Side-chain replacements in a minibinder against ZapC

A lone tryptophan, in a loop near the N-terminus, is the most distinctive residue of this site on ZapC, a cell division protein from Alteromonadaceae. The rest of the site mixes aliphatic side chains and a phenylalanine with polar and acidic residues, and a 70-residue minibinder meets it mainly with its strands. All structures and effects on binding here come from computational prediction, not from experiment.

Target sequence: MLLPSGHWKWYIDKQSHFLMIELNAGLSFQTAFVDSQLQVIPENLYFEILHSQCFIESLEAVNQSNVPFEQSVKTQIALNATAAKCFHKPVIHKSWLYEKHPSCLVGPEQQLAWLSCNQESYLVLTLQQQGSLALCLNLSEDFKTADNKIHKQFSLINVHSDRLVSLEQINDDPIEQSNEHIN

Starting binder: QELEYDSDGNRVLSVSVETVGNVTTDRMRLLTSKGRLKELIITIEKDSPDPNATTGTITSELRDLTALLN

Here is the predicted structure of the unmutated complex.
């Protein structure tokens, strides 16, 4: 797939340490990830075909869901999903924190799913699978698990796929939307 | 303009960029290896018409235009 048009460029902000995307028109998008979470980002790294493919696939997965996200939120999800798939360091799985649902497995393709703990359900985007493990992007607001850790919106969660319930199997749950303005 | 291919045999058919005021619109049309015609539209809107504005909104839209091939 071709890059998004314009010469979008990855860089690490020297002050905040966030991974940024220099966009057209002199704007930059701030991803959810800091350099300590990421593989080394080469200097002068432009969006490559692989990054554009990740972006389009993530956007398709969100668009095919019935979740009524604002268009800017969908774009932010897809940009963060791309950053995570392409640059994030490995994440240790924590499946024991979440409810098991063996009959509600998600497939290998990227999709929206529910992850449940403490009688609450959290919306995630599956990014990739390796064997029985699924790497997920948190689309919900911040939440806390039984180990007292806070999972921020757009943080990564690695679990066995039997903790995930496909949206195709759950109807009528409203989803909170997050609208963020880019800088 | 020269067309590009990715590793899956997808083909870029067109790319355009247009700026009107504080809005920049990027368009890309591609033909997928599965024979789908898709259009990605990216819109970047600055918060003000000031050329030094550094804040704004990014949106994207992905369309399937395969019906136009028939």
């Amino acid at each position: 797939m071709l890059l998004p048009s314009g010469h979008w460029k990855w860089y690490i902000d020297k002050q905040s340490h966030f991974l940024m995307i220099e966009l057209n028109a002199g704007l930059s998008f701030q991803t959810a990830f800091v350099d300590s979470q990421l593989q080394v980002i080469p200097e002068n790294l432009y969006f490559e075909i692989l990054h554009s493919q990740c972006f389009i696939e993530s956007l398709e997965a969100v668009n095919q869901s019935n979740v009524p996200f604002e268009q800017s939120v969908k774009t932010q999800i897809a940009l963060n999903a791309t950053a995570a798939k392409c640059f994030h360091k490995p994440v240790i799985h924590k499946s024991w924190l979440y409810e098991k649902h063996p009959s509600c497995l998600v497939g290998p393709e990227q999709q929206l799913a529910w992850l449940s703990c403490n009688q609450e359900s959290y919306l995630v985007l599956t990014l990739q699978q390796q064997g029985s493990l699924a790497l997920c992007l948190n689309l919900s607001e911040d939440f806390k698990t039984a180990d007292n850790k806070i999972h921020k919106q757009f943080s990564l969660i690695n679990v066995h796929s039997d903790r995930l319930v496909s949206l195709e199997q759950i109807n009528d749950d409203p989803i909170e939307q997050s609208n963020e303005h880019i800088n | 303009q020269e067309l590009e291919y990715d590793s899956d045999g997808n083909r870029v058919l067109s790319v355009s960029v247009e700026t009107v005021g504080n809005v920049t619109t990027d368009r890309m049309r591609l033909l997928t290896s599965k024979g789908r015609l898709k259009e990605l539209i990216i819109t970047i809107e600055k918060d003000s018409p000031d050329p030094n504005a550094t804040t704004g909104t990014i949106t994207s839209e992905l369309r399937d235009l395969t019906a136009l091939l028939n």

Each step makes replacements in the running best, initially the starting binder. The first is K46D+L62G. Binder K46 hydrogen-bonds to the backbone of target A25 and lies against A25 and L27, while binder L62 rests on target E60. With this pair, the binder may well bind far less avidly in the prediction, and neither is kept. No reliable bound arrangement emerges. Shortening both side chains probably strips away useful contact, though their shares cannot be separated.

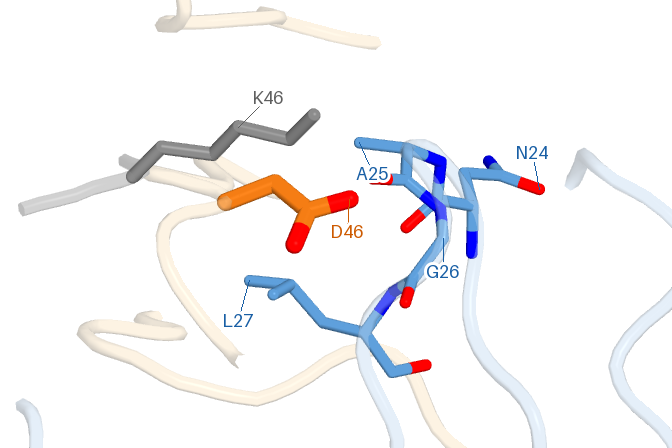
K46D laid onto the earlier pose near target A25 and L27, with the old side chain gray, the new one orange and target residues blue. Here and below, any dashes link polar atoms that lie close in one sampled model; the discussion ignores those that don't recur across predictions.

Next is I58K. Binder I58 nestles among target W8, L23 and T75. The replacement is predicted to make the design bind far worse, and it is dropped. The complex cannot be modelled with confidence, most likely because a charged amine is costly to bury in this largely nonpolar patch.

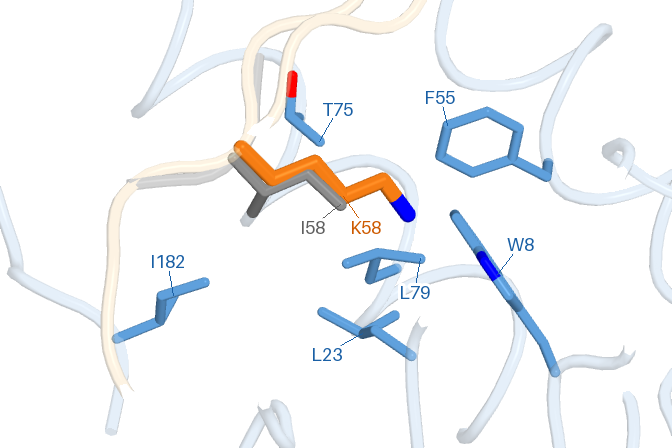
I58K laid onto the earlier pose among target W8, L23, F55, T75 and L79.

V15L alters a second-strand valine with no consistent target contact. Predicted binding comes out about equal to the running best, so valine stays. The leucine only grazes target L2 and P4, apparently too lightly to matter.

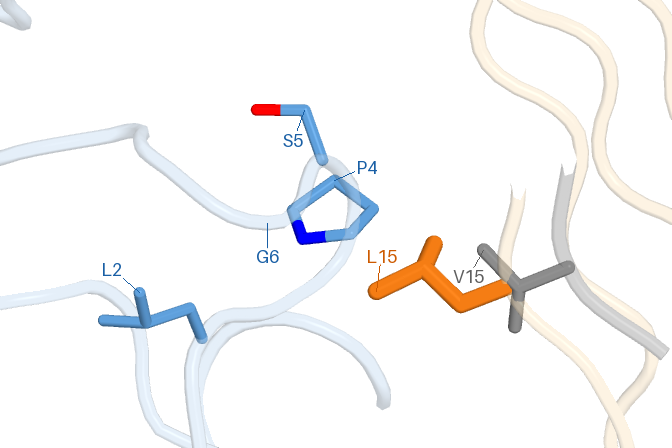
V15L beside target L2, P4, S5 and G6.

K38Y replaces a fourth-strand lysine that forms a salt bridge with target E60. For predicted binding it is beneficial, and it enters the running best. The tyrosine hydrogen-bonds to target E60 and lies against both E60 and I56, while binder N10 gains a hydrogen bond to target Q53. The ring probably helps by covering nonpolar surface while its hydroxyl still gives the carboxylate a partner.

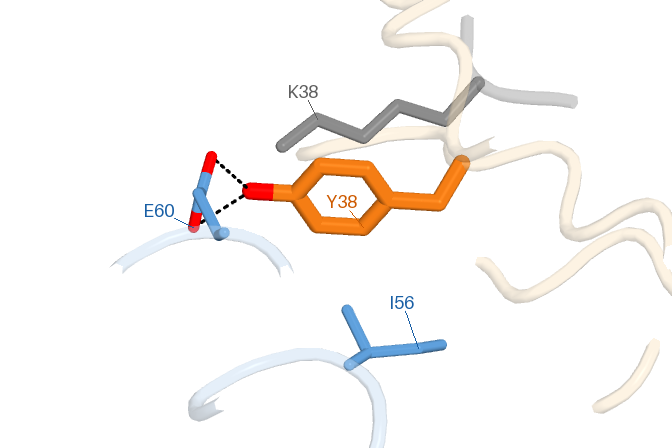
K38Y with target I56 and E60.

V12L+L30Q follows. Binder V12 touches target L2 and I49, and binder L30 only skims target I49, Q53 and I56. This variant is a keeper, predicted to bind better, and both replacements carry forward. Binder L12 meets target L3, while Q30 settles against target I49 and I56 and hydrogen-bonds to S52. Binder S33 also gains a hydrogen bond to target Q53. Glutamine plausibly suits this partly polar helix face, but either replacement could account for the gain.

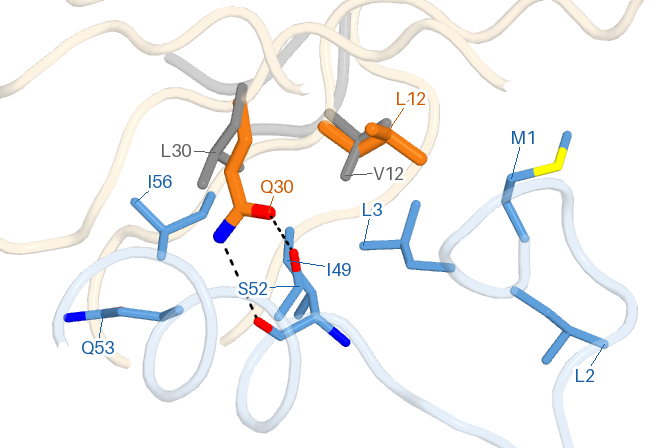
V12L and L30Q with target L2, L3, I49, S52, Q53 and I56.

Y38K+L62M changes the tyrosine on target I56 and E60 and the leucine on target I56, L59 and E60. The prediction is that the binder binds less avidly, so the running best stands. Methionine keeps the leucine's partners and lysine restores the salt bridge, but binder N10 and S33 lose their hydrogen bonds to target Q53. Given the earlier result for K38Y alone, removing the tyrosine is the likelier cause.

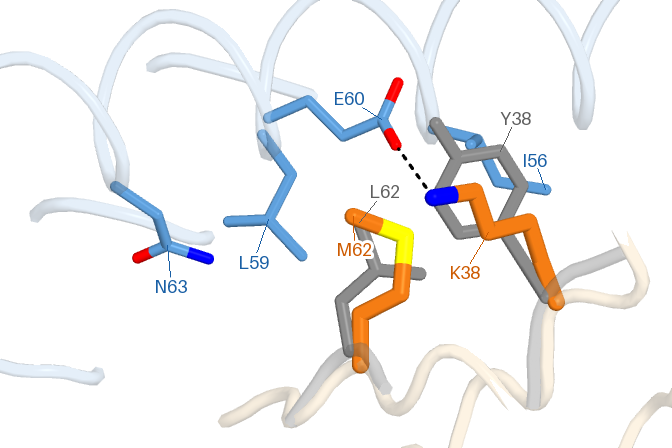
Y38K and L62M with target I56, L59, E60 and N63.

D8Y+K34Y alters two loop residues: D8 brushes target L50, and K34 forms a salt bridge with target E57. The pair makes modelled binding far worse and is discarded. Binder Y8 leans on target L50, but Y34 hardly reaches target E57, and binder S33 loses its hydrogen bond. The added packing may not repay the lost polar interactions.

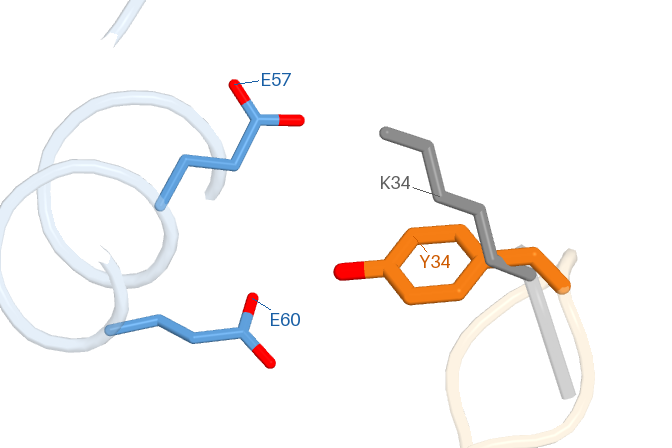
K34Y near target E57 and E60, with the old binder laid onto the new pose.

V15Y+Q30L+Y38K combines a new tyrosine with two reversions. Binder V15 skims target L3 and S5, while Q30 and Y38 hydrogen-bond to target S52 and E60 respectively. Computed binding comes out about equal to the running best, which is retained. Binder Y15 grazes target G6, H7 and N24, L30 touches target Q53, and K38 pairs with target E60. These contacts do not explain why the reversions cost nothing overall.

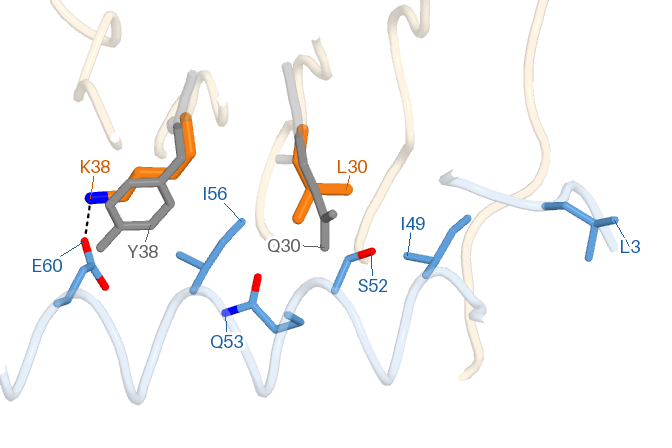
Q30L and Y38K with target I49, S52, Q53, I56 and E60.

In S33K+Y38W, the outgoing serine hydrogen-bonds to target Q53 and the tyrosine to target E60. For predicted binding the pair is detrimental, and it is left behind. The lysine finds no lasting partner, and the tryptophan covers target I56 and E60 without a hydrogen bond. Either missing bond could be responsible, even though binder Q30 picks up one to target Q53.

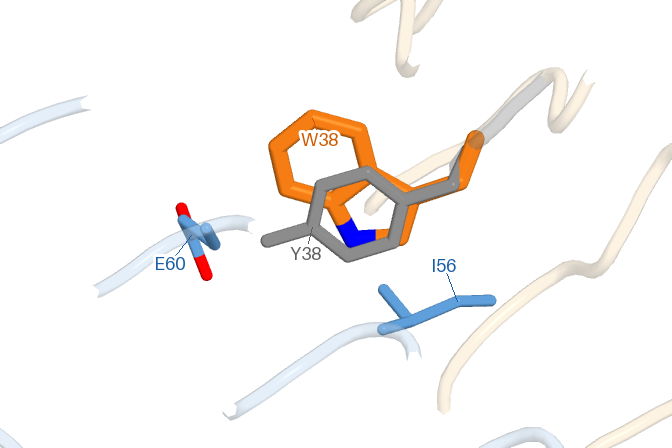
Y38W with target I56 and E60.

E4P+Y5M+D6N rewrites part of the first strand, where E4 touches target M1 and I49, Y5 brushes I49 and D6 rests against it. This variant is dropped, with far worse binding expected. Of the new residues only N6 stays on target I49, and binder N10 and S33 lose contacts with target Q53. Proline, lacking a backbone NH, may disturb the strand, although it is not tested alone.

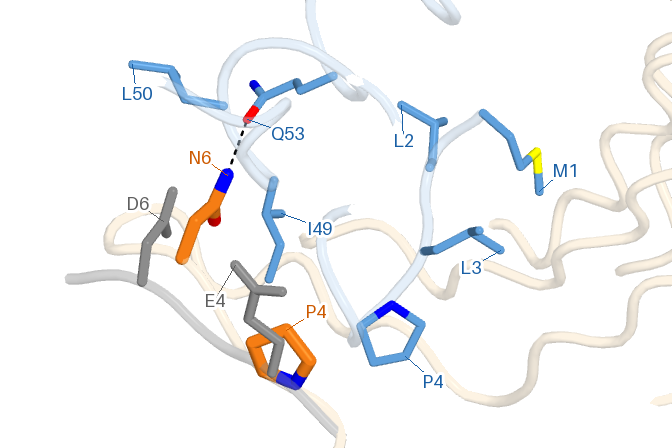
E4P and D6N with target M1, I49, L50 and Q53.

The next step is E4Q+D8E+K46F. Binder E4 lies on target M1 and I49, D8 grazes target L50, and K46 touches target L27 and hydrogen-bonds to the A25 backbone. As modelled, the binder may well bind far less avidly, and nothing is kept. Phenylalanine contacts target A25 and L27 but cannot donate that hydrogen bond, Q4 only skims target I49, and E8 brings its negative charge near target E57. Both the lost bond and the repulsion are plausible causes.

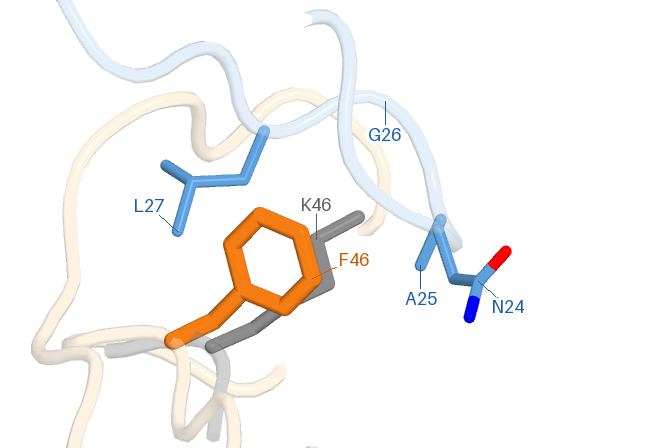
K46F with target N24, A25, G26 and L27.

L12E+L62I changes one leucine that touches target L3 and another that spans target I56, L59 and E60. Together they are predicted to make the design bind far worse, so both leucines stay. Isoleucine keeps the same partners, whereas E12 leaves target L3 and only brushes I49. A carboxylate in these nonpolar surroundings is the more probable culprit.

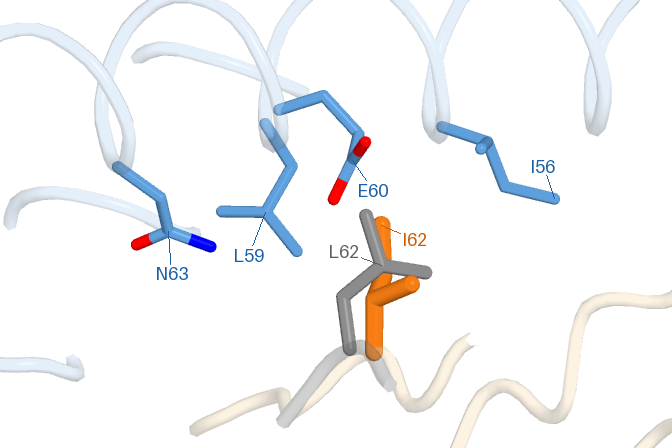
L62I with target I56, L59, E60 and N63.

E4F replaces the glutamate lying against target M1 and I49. Binding is computed to be about equal to the running best, and the replacement is not adopted. The phenylalanine touches only target M1, which suggests that neither the charge here nor the contact with I49 is essential.

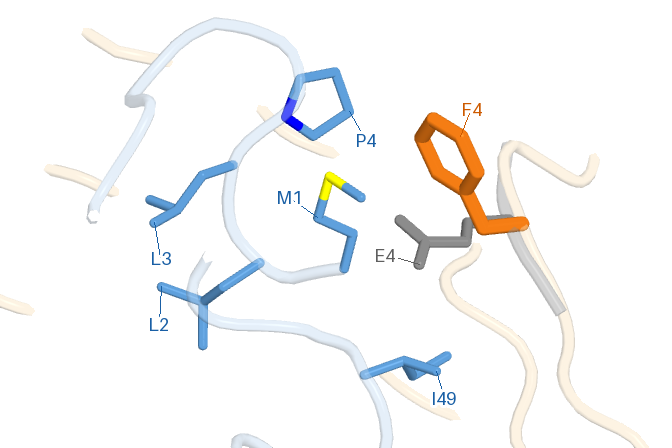
E4F with target M1, L2, L3, P4 and I49.

E4N+L12F changes that same glutamate along with the leucine on target L3. The combination is detrimental to predicted binding and is set aside. Binder N4 has no stable contact, while F12 spreads over target L2, L3, P4, I49 and S52. Binder N10 and S33 lose contacts with target Q53, so the bulky ring may gain its footing at their expense.

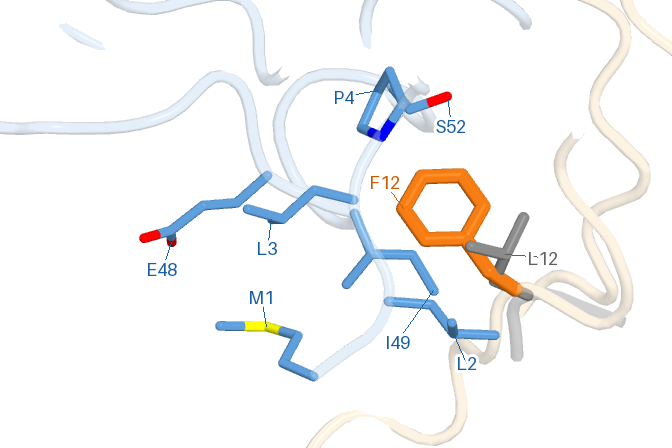
L12F with target L2, L3, P4, I49 and S52.

In E4W+D6M+S60A, both outgoing acids touch target I49, and E4 also meets target M1. Binder S60, on the fifth strand, lies against target F55 and hydrogen-bonds to T75 through both backbone and side chain. The variant is a keeper, with better predicted binding, and becomes the running best. Neither W4 nor M6 holds a steady contact. A60 sits against target F55 and T75, with backbone hydrogen bonds to Q71 and T75. Binder Y5 now meets target I49, and binder V15 and V17 reach target L3. A methyl group may suit the spot beside F55 better than a hydroxyl, but the credit cannot be divided.

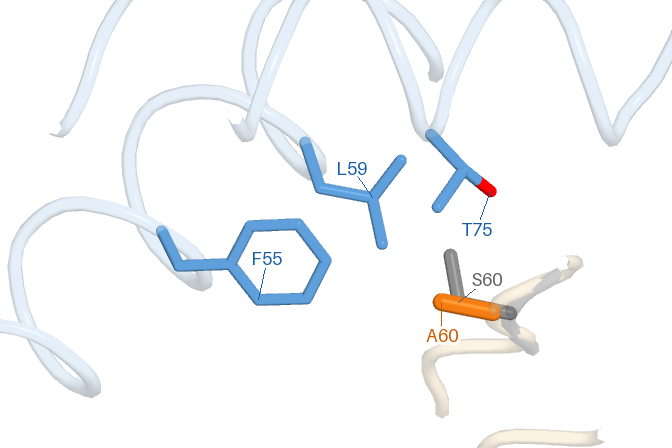
S60A with target F55, L59 and T75.

E61R reverses the charge of a fifth-strand residue resting on target Q71. With it, the binder is expected to bind less avidly, so glutamate stays. Arginine still touches Q71, and the local contacts offer no explanation. Farther off, binder V15 and V17 leave target L3, and binder D26 trades its hydrogen bond to target M1 for one to N24, perhaps reflecting a shift in seating.

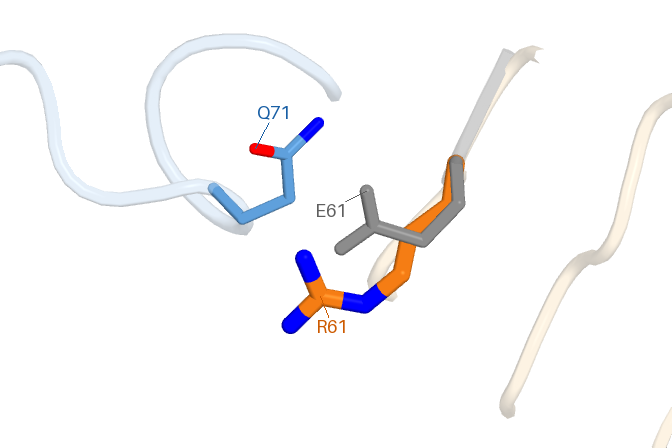
E61R with target Q71.

I42L alters a fourth-strand isoleucine that contacts target M1 and W8. It makes modelled binding worse and is not kept. Leucine retains target W8 and reaches F55 in place of M1, while binder D26 and T59 lose packing against target M1 and S72 respectively. Since the two side chains are isomers, the difference probably lies in shape or in isoleucine's preference for strands.

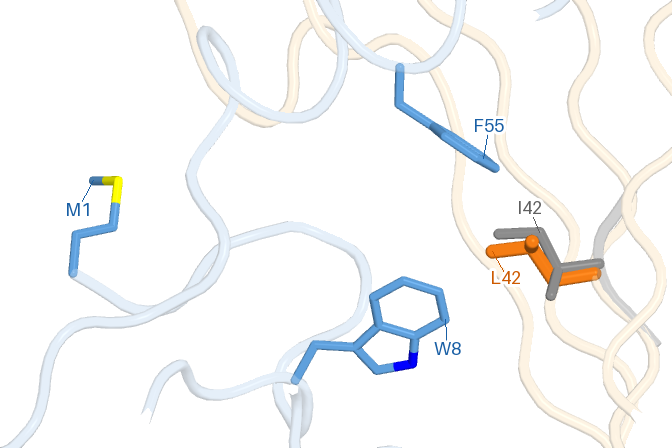
I42L with target M1, W8 and F55.

In S16N+Y38E+L40K, the serine grazes target L3, the tyrosine engages target I56 and E60, and the leucine covers target F55 and I56. Predicted binding comes out far weaker than for the running best, and the variant is discarded. There is no trustworthy pose to inspect, but a glutamate facing target E60 and a lysine on a hydrophobic patch are both likely liabilities.

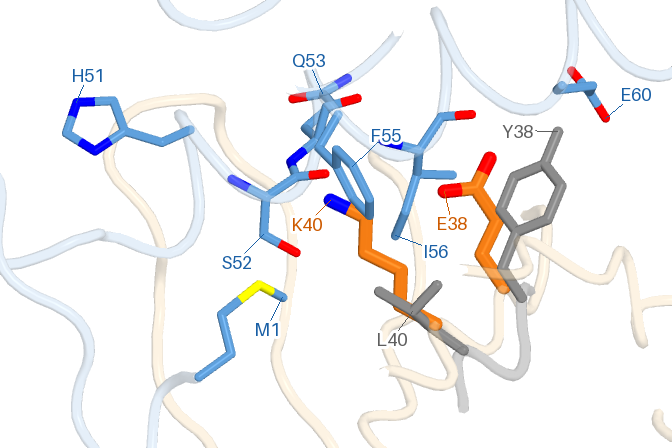
Y38E and L40K laid onto the earlier pose near target F55, I56 and E60.

The best design overall carries E4W+D6M+V12L+L30Q+K38Y+S60A. It is predicted to bind far better than the starting binder, with a confidently modelled interface.

Final binder: QELWYMSDGNRLLSVSVETVGNVTTDRMRQLTSKGRLYELIITIEKDSPDPNATTGTITAELRDLTALLN

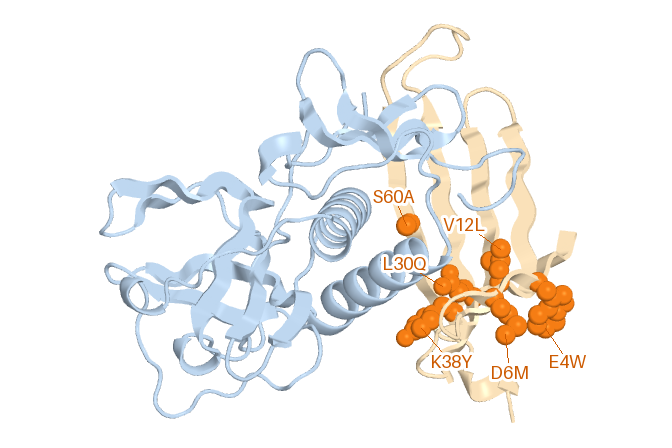
The final complex, with the target pale blue, the binder pale orange and side chains that differ from the start as orange spheres.

The predictions favor a hydrophobic center on the binder's fourth and fifth strands: isoleucines at 42 and 58 against target W8, and leucine at 40 over target F55 and I56. Shape matters as well as polarity, since even leucine at 42 falls short. Alanine at 60 and leucine at 62 extend this surface, and leucine at 12 fits by the target's N-terminus, though the evidence for these three, and for 40, comes only from combined replacements.

Around that center, the predictions favor side chains that both pack and hydrogen-bond. Tyrosine at 38, facing target I56 and E60, is the best supported. Less certain are glutamine at 30 for target S52, lysine at 46 for the target A25 backbone, and lysine at 34 for target E57. The contacts of binder N10 and S33 with target Q53 also look worth preserving, whereas binder positions 4 and 15 seem more tolerant. The things to avoid are charge on the hydrophobic patches, added acids near target E57 and E60, probably proline in the first strand, and aromatic replacements that sacrifice a polar interaction without supplying another.